A binder for this site on the transcriptional regulator MraZ has to satisfy two kinds of chemistry at once. Nonpolar side chains on the target's strands lie among loops bearing both positive and negative charges, so one small surface must cover the former without leaving the latter buried and unpaired.

The target sequence was: MISFIGKYYHNLDQKGRVIMPASLREVLTNKYSSGELYLTNAPFDKALHLYPLEEWLKLEEKIRGLPKSDESVMYFLRRVIASAIPCELDKQGRILIPYEHRQDAGINSAVVIVGQIERIEIWDKATWDSITDPTKVDIKRIQDALAKYGL

The starting design was a helical minibinder of 91 residues: DEEFYELFDKLPAKLQAKIGQVPPSDDPEEARKLAEEKFKGESPEIREALVLWGEMDALEDILEKEPSEEAAKRLEEVMKKLMKLFKKFIQ

This is the structural model for those sequences.
């Protein structure tokens, strides 16, 4: 397994910890050399992003080249970079999500952990179910927009 | 117990994440030893809090499996110590 894929339903415990699904832990072990992770707010969704160190460094390098005079760049910096913290799984494969991050993402207890190729996403289950419900999404508009990418 | 988690939630996010790195163990004594070693580079008060957290976690696991007056009394003592430390860490 070489990329983060799939979605996994879990609950936070009382301390704010959640088990990282075994399939995703396998990718962390097999593809990445460091156990260091970076947890941050998603830039455009009410969710959290979790990056292996090597992927985080690629994002950071890209951001270094962006103009800080651009308001959209500053939004991204303030939302994503300012909330970023290093973390790692414990020996039982759990990650603790700090209260501040849970508040920012609207996470209560039920979460969906989602593989998104180079990153892991953590969502409140109700929020995830809402944004992925095909009856609540303009499927035709999305189809048309994606056609330019060959999808 | 609600006051405990309210104080925990107010800790700096980086400290909460570090608490998430405390090694788990079935045995409170082993939990303390593992945390002492892992966090030997931290300030004394931060290290004490991390060691107590590991002990608390192990005691809670014990009590989930079976009643124990000794474990319950120690857990109460550990949580009071942690709350005192947390109040110092909150700005």
């Amino acid at each position: 397994m070489i990329s983060f894929i799939g979605k996994y339903y879990h609950n936070l415990d009382q301390k704010g910890r959640v088990i990282m699904p075994a399939s995703l832990r396998e990718v962390l072990t097999n593809k990445y050399s460091s156990g260091e992770l970076y947890l941050t707010n998603a830039p455009f969704d009410k969710a959290l992003h979790l990056y292996p160190l090597e992927e985080w460094l690629k994002l950071e390098e890209k951001i270094r080249g962006l103009p800080k005079s651009d308001e959209s760049v500053m939004y991204f910096l303030r939302r994503v970079i300012a909330s970023a913290i290093p973390c790692e799984l414990d020996k039982q494969g759990r990650i603790l999500i700090p209260y501040e991050h849970r508040q920012d993402a609207g996470i209560n207890s039920a979460v969906v952990i989602v593989g998104q190729i180079e990153r892991i996403e953590i969502w409140d289950k109700a929020t995830w179910d809402s944004i992925t419900d095909p009856t609540k999404v303009d499927i035709k508009r999305i189809q048309d927009a994606l056609a330019k990418y060959g999808l | 117990d609600e006051e405990f988690y309210e104080l925990f939630d107010k800790l700096p996010a980086k400290l909460q994440a570090k608490i998430g790195q405390v090694p788990p163990s079935d045995d409170p004594e082993e939990a303390r030893k593992l945390a002492e070693e892992k966090f030997k580079g931290e300030s004394p008060e931060i290290r004490e809090a991390l060691v107590l957290w590991g002990e608390m976690d192990a005691l809670e696991d014990i009590l989930e499996k079976e009643p124990s007056e000794e474990a319950a009394k120690r857990l109460e003592e550990v949580m009071k110590k942690l709350m005192k430390l947390f109040k110092k860490f909150i700005q």

All structures and outcomes here were computed, and none was confirmed by experiment. Each mutant was built from and compared with the current lead, initially the starting design. Edits always refer to the binder.

The first mutant was P24Y+D57Y+I62E. The binder's loop residue Pro24 had rested on target Lys91 and Gln92, while in helix 4 Asp57 had formed salt bridges with target Lys15 and Arg17, and Ile62 had made no stable contact. With these edits in place, predicted binding fell sharply. No reliable pose emerged; losing the acid was a plausible cause, though the edits could not be separated.

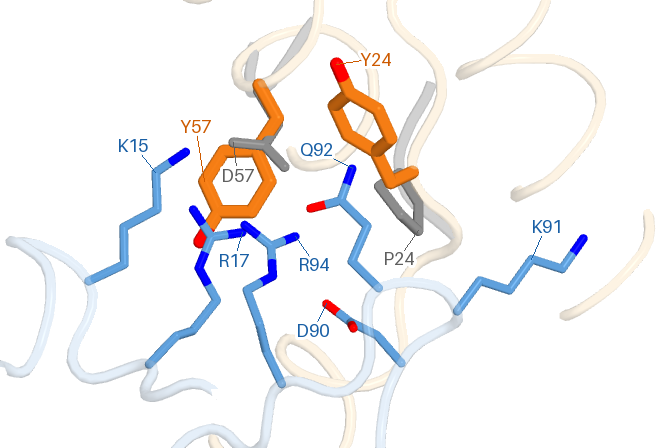
D57Y and P24Y overlaid on the lead's pose near target Lys15, Arg17, Lys91 and Gln92, with old side chains gray, new ones orange and target residues blue. These views use one predicted model apiece and draw its polar contacts as dashes; some don't hold up in repeat predictions, and the text doesn't count them.

M56A shortened a helix 4 methionine that only grazed target Lys15. This binder was predicted to bind far more weakly than the current lead, and its placement became uncertain. So slight a contact did not explain the loss; the methionine may have supported the binder's own fold.

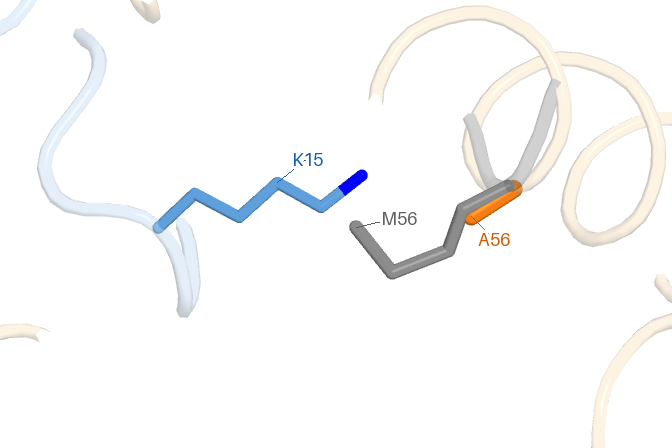
M56A overlaid on the lead's pose beside target Lys15.

P24Y alone replaced the proline lying against target Lys91 and Gln92. In silico it looked like a downgrade, with no dependable pose. Proline restricts the backbone, and may have held this loop in a suitable shape.

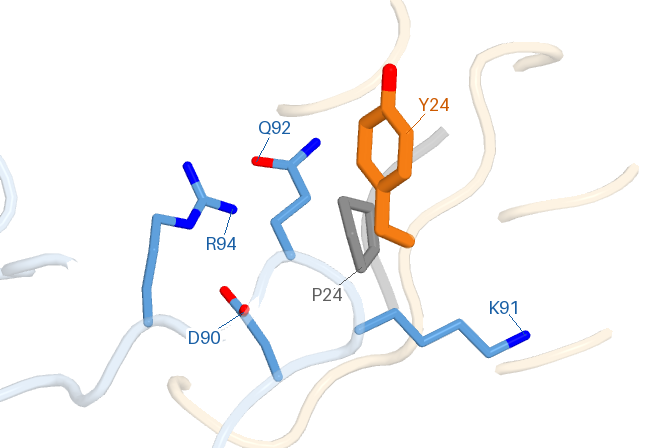
P24Y near target Asp90, Lys91, Gln92 and Arg94.

F8N exchanged the helix 1 phenylalanine that packed against target Leu96. Predicted binding dropped steeply, and the complex could not be modelled with confidence. A small polar amide was probably a poor substitute for a ring covering a leucine.

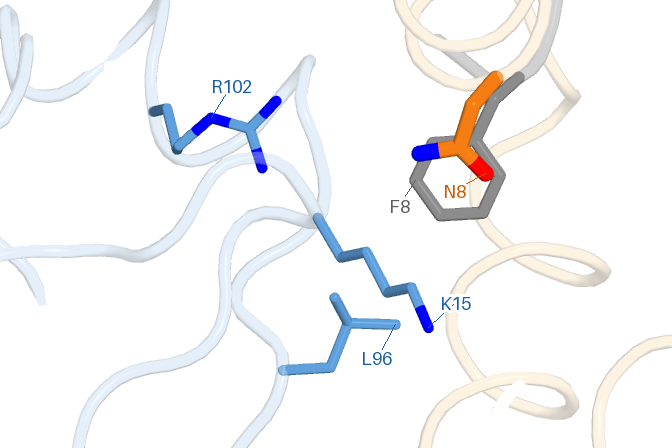
F8N with target Lys15, Leu96 and Arg102.

Q16K altered a helix 2 glutamine that lay on target Pro98 and hydrogen-bonded to the backbone of target Tyr99. The mutant was expected to bind much more weakly than the current lead and had no settled pose. Lysine can donate hydrogen bonds but cannot accept them, and presumably failed to reproduce the amide's pairing.

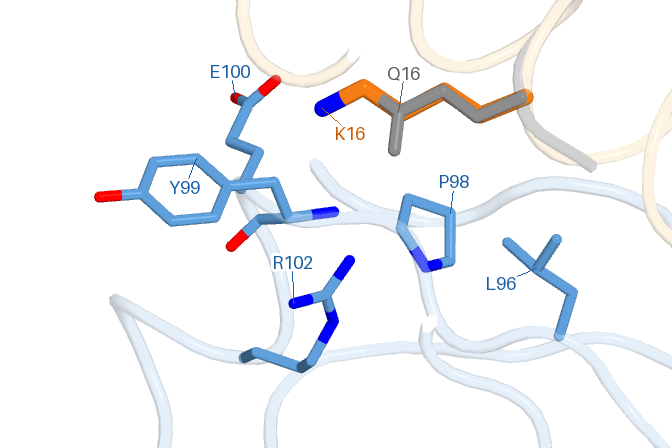
Q16K overlaid on the lead's pose near target Pro98 and Tyr99.

Y5L replaced the helix 1 tyrosine resting on target Gln14. Computationally this was a severe downgrade, leaving the binder's position unresolved. Leucine kept the hydrophobicity, which suggested that the ring's reach, flat face or hydroxyl mattered.

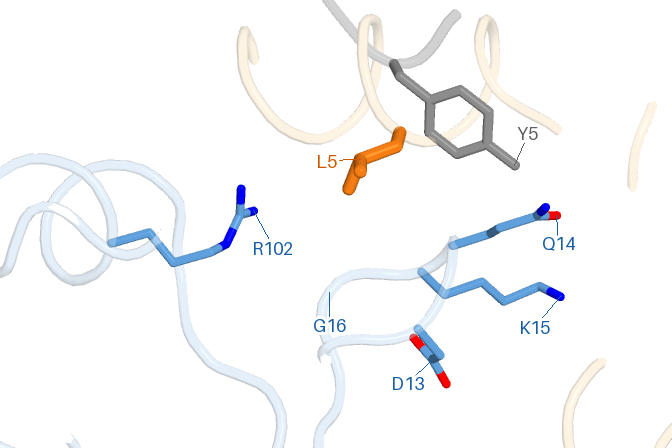
Y5L beside target Asp13, Gln14 and Lys15.

Y5Q+Q16A+A17G changed that tyrosine, the glutamine bonded to target Tyr99, and the binder's Ala17, which brushed target Ile85, Pro86, Cys87 and Pro98. Predicted binding declined heavily, with no credible pose. Removing the ring, removing the amide or loosening helix 2 with glycine could each have contributed.

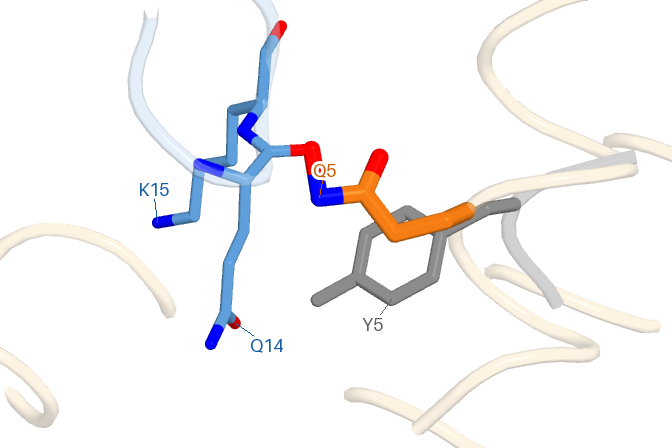
Y5Q beside target Gln14 and Lys15.

Q16M substituted the glutamine at target Pro98 and Tyr99 with a side chain of similar size. This binder was modelled as far weaker than the current lead and could not be placed reliably. Since both lysine and methionine fared badly, the amide's hydrogen bond seemed more important than bulk.

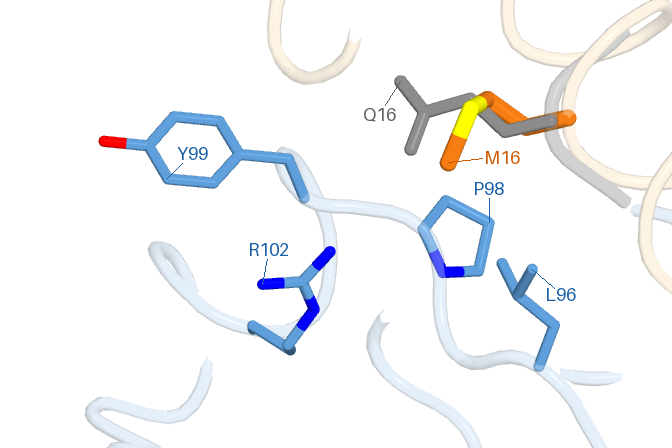
Q16M overlaid on the lead's pose near target Pro98 and Tyr99.

K14R changed the helix 2 lysine that packed on target Ile85. It looked like an upgrade in silico and became the current lead. The arginine only skimmed target Ala84, Ile85 and Pro86, so its contacts did not clearly explain the gain, although its broad guanidinium group may have suited this stretch of strand.

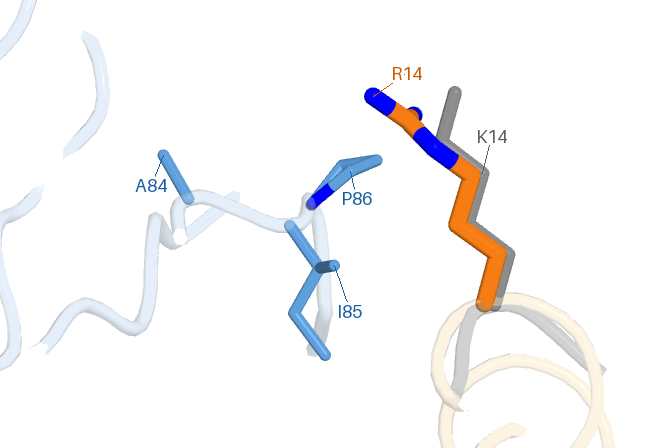
K14R with target Ala84, Ile85 and Pro86.

D57Q neutralized the aspartate paired with target Lys15 and Arg17. With it in place, predicted binding fell a long way, and no trustworthy pose remained. An amide can hydrogen-bond but cannot offset positive charge, so this basic patch probably needed an acid.

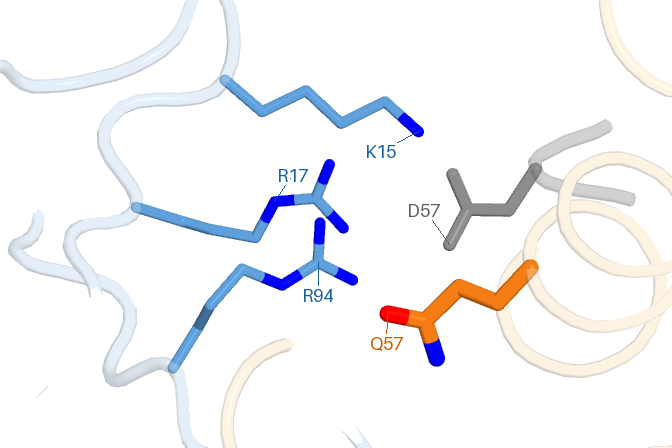
D57Q facing target Lys15, Arg17 and Arg94.

P24Y was then made in the lead carrying Arg14, again replacing the proline on target Lys91 and Gln92. The mutant was predicted to bind more weakly than the current lead. The tyrosine packed on Gln92 but not Lys91, consistent with the compact proline fitting this turn better.

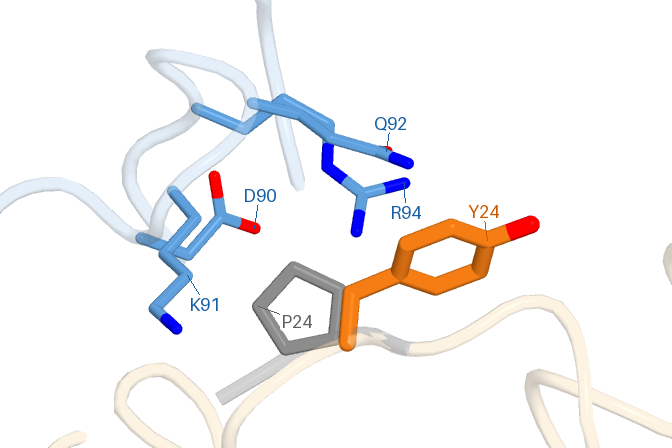
P24Y near target Asp90, Lys91, Gln92 and Arg94.

A13N+Q16K+Q21F altered helix 2, where Ala13 touched target Pro98, Gln16 engaged target Pro98 and Tyr99, and Gln21 lay on target Glu88. The computed result was a large downgrade without a convincing pose. Q16K had been very damaging alone and may have sufficed, leaving the other edits unjudged.

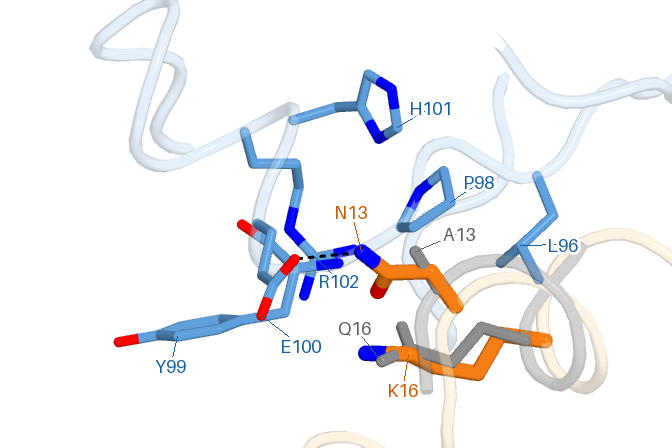
Q16K and A13N near target Pro98, Tyr99 and Glu100.

D9K reversed the charge of a helix 1 aspartate that packed on target Tyr99 and formed a salt bridge with target Arg102. Predicted binding rose, and this mutant became the current lead. The lysine kept the Tyr99 contact and gave up the salt bridge, so the contacts offered no explanation. Exposed ion pairs often contribute little, and lysine's longer chain may have lain better along the ring.

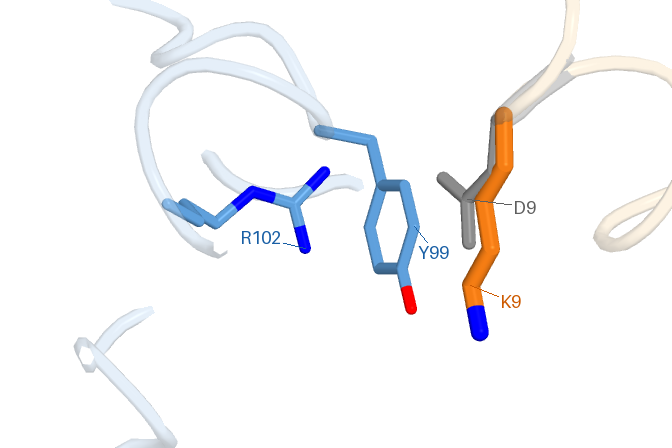
D9K with target Tyr99 and Arg102.

Q21A+V22I+W53F changed Gln21, which lay on target Glu88, the loop residue Val22, which grazed target Asp90, and Trp53 of helix 4, which packed on target Lys15. This binder was predicted to bind more strongly than the current lead and replaced it. Each new residue kept its predecessor's contact. Elsewhere, binder Phe8 shifted from target Leu96 to Lys15, binder Ile19 took up Leu96, and binder Pro24 reached target Asp90. Smaller side chains may have let the surfaces settle together, but no single edit could be credited.

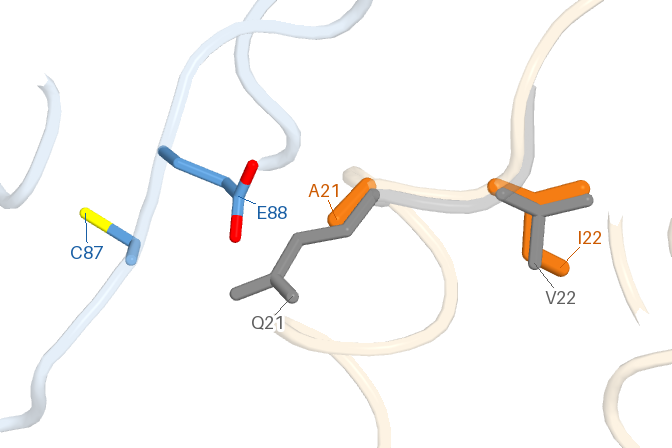
Q21A and V22I near target Cys87 and Glu88.

A13T+R14W+E60F replaced Ala13, now on target Ile85 and Pro98, Arg14, now packed on target Ile85 and Pro86, and Glu60 of helix 4, which was paired with target Lys15. In silico it looked like a downgrade. The threonine kept the packing and added a hydrogen bond to target Glu100, but neither aromatic residue found a lasting contact, and binder Ile19 left target Leu96. These losses apparently outweighed the new bond.

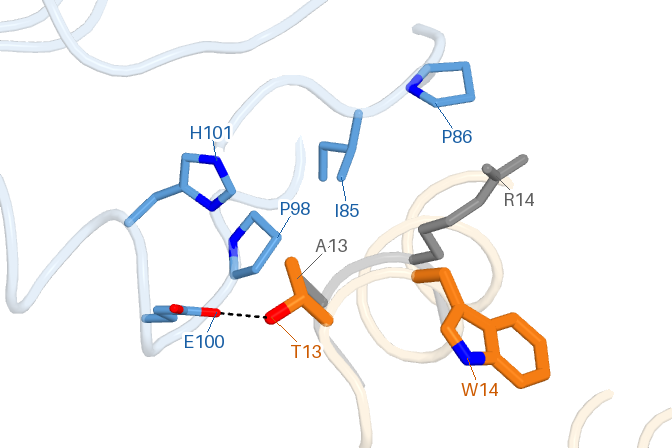
A13T and R14W near target Ile85, Pro86, Pro98 and Glu100.

R14W+Q16T+D57Q removed the arginine on target Ile85 and Pro86, the glutamine bonded to target Tyr99, and the acid facing target Lys15 and Arg17. Predicted binding plunged, and the pose was indeterminate. This agreed with the earlier single edits at positions 16 and 57, and said little about the tryptophan.

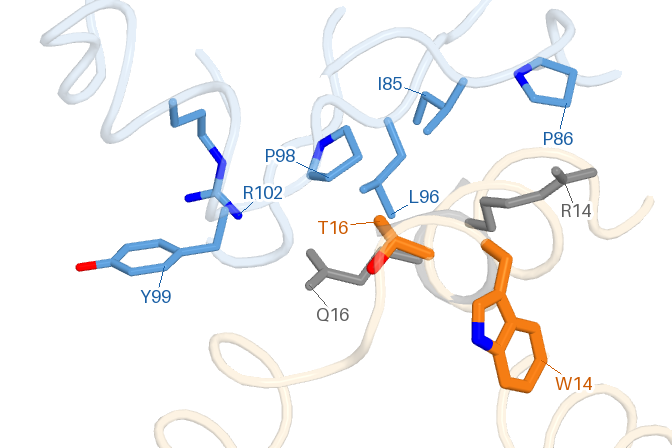
Q16T and R14W overlaid on the lead's pose near target Ile85, Pro86, Pro98 and Tyr99.

Y5L+A21I+E60M changed the residues touching target Gln14, Glu88 and Lys15, respectively. The mutant was expected to bind far more weakly than the current lead. The isoleucine packed on target Glu88 and Asp90, but the leucine and methionine made no persistent contact. The binder's Phe8, Ile19 and Pro24 also lost their hold on target Lys15, Leu96 and Asp90, respectively. Y5L, already harmful alone, was a likely contributor, as was the missing salt bridge.

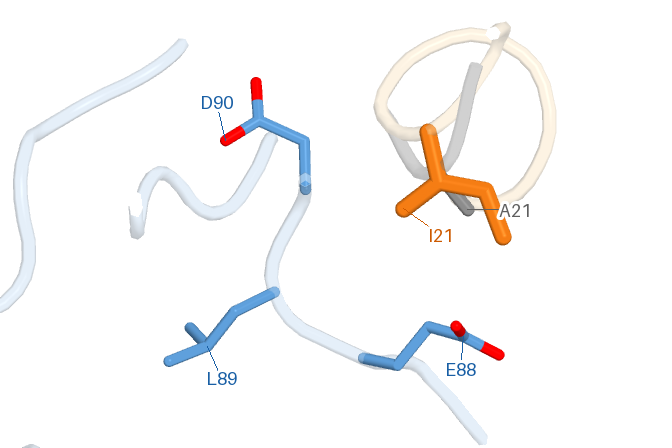
A21I with target Glu88, Leu89 and Asp90.

The best design overall carried D9K+K14R+Q21A+V22I+W53F. It had a confidently modelled interface and was predicted to bind far better than the starting design.

Its sequence was: DEEFYELFKKLPARLQAKIGAIPPSDDPEEARKLAEEKFKGESPEIREALVLFGEMDALEDILEKEPSEEAAKRLEEVMKKLMKLFKKFIQ

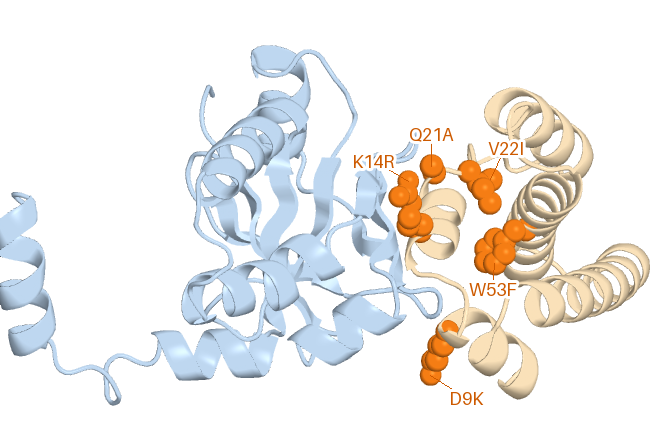
The final complex, with the target pale blue, the binder pale orange and side chains differing from the start as orange spheres.

Taken together, the predictions favored a binder that met target Lys15 and Arg17 with an acid at position 57, offered the backbone of target Tyr99 a glutamine amide at 16, and kept Tyr5 against target Gln14 and Phe8 near target Lys15 and Leu96. Met56 and Pro24 were also preferred, perhaps for the shape they gave the binder. Lysine was favored over aspartate at 9, beside target Tyr99, and arginine over lysine at 14, along target Ile85 and Pro86. Ala21, Ile22 and Phe53 were supported only as a group. Binder Glu60 paired with target Lys15 but was never changed alone, while binder Lys38 on target Glu88 and binder Ile19 on target Leu96 went untested.

The predictions argued against neutralizing position 57, replacing the amide at 16, giving up the rings at 5 and 8, trimming Met56, or putting tyrosine in the loop at 24. They also discouraged judging a residue by its contacts alone, since a barely engaged methionine appeared important and the salt bridge to target Arg102 appeared dispensable.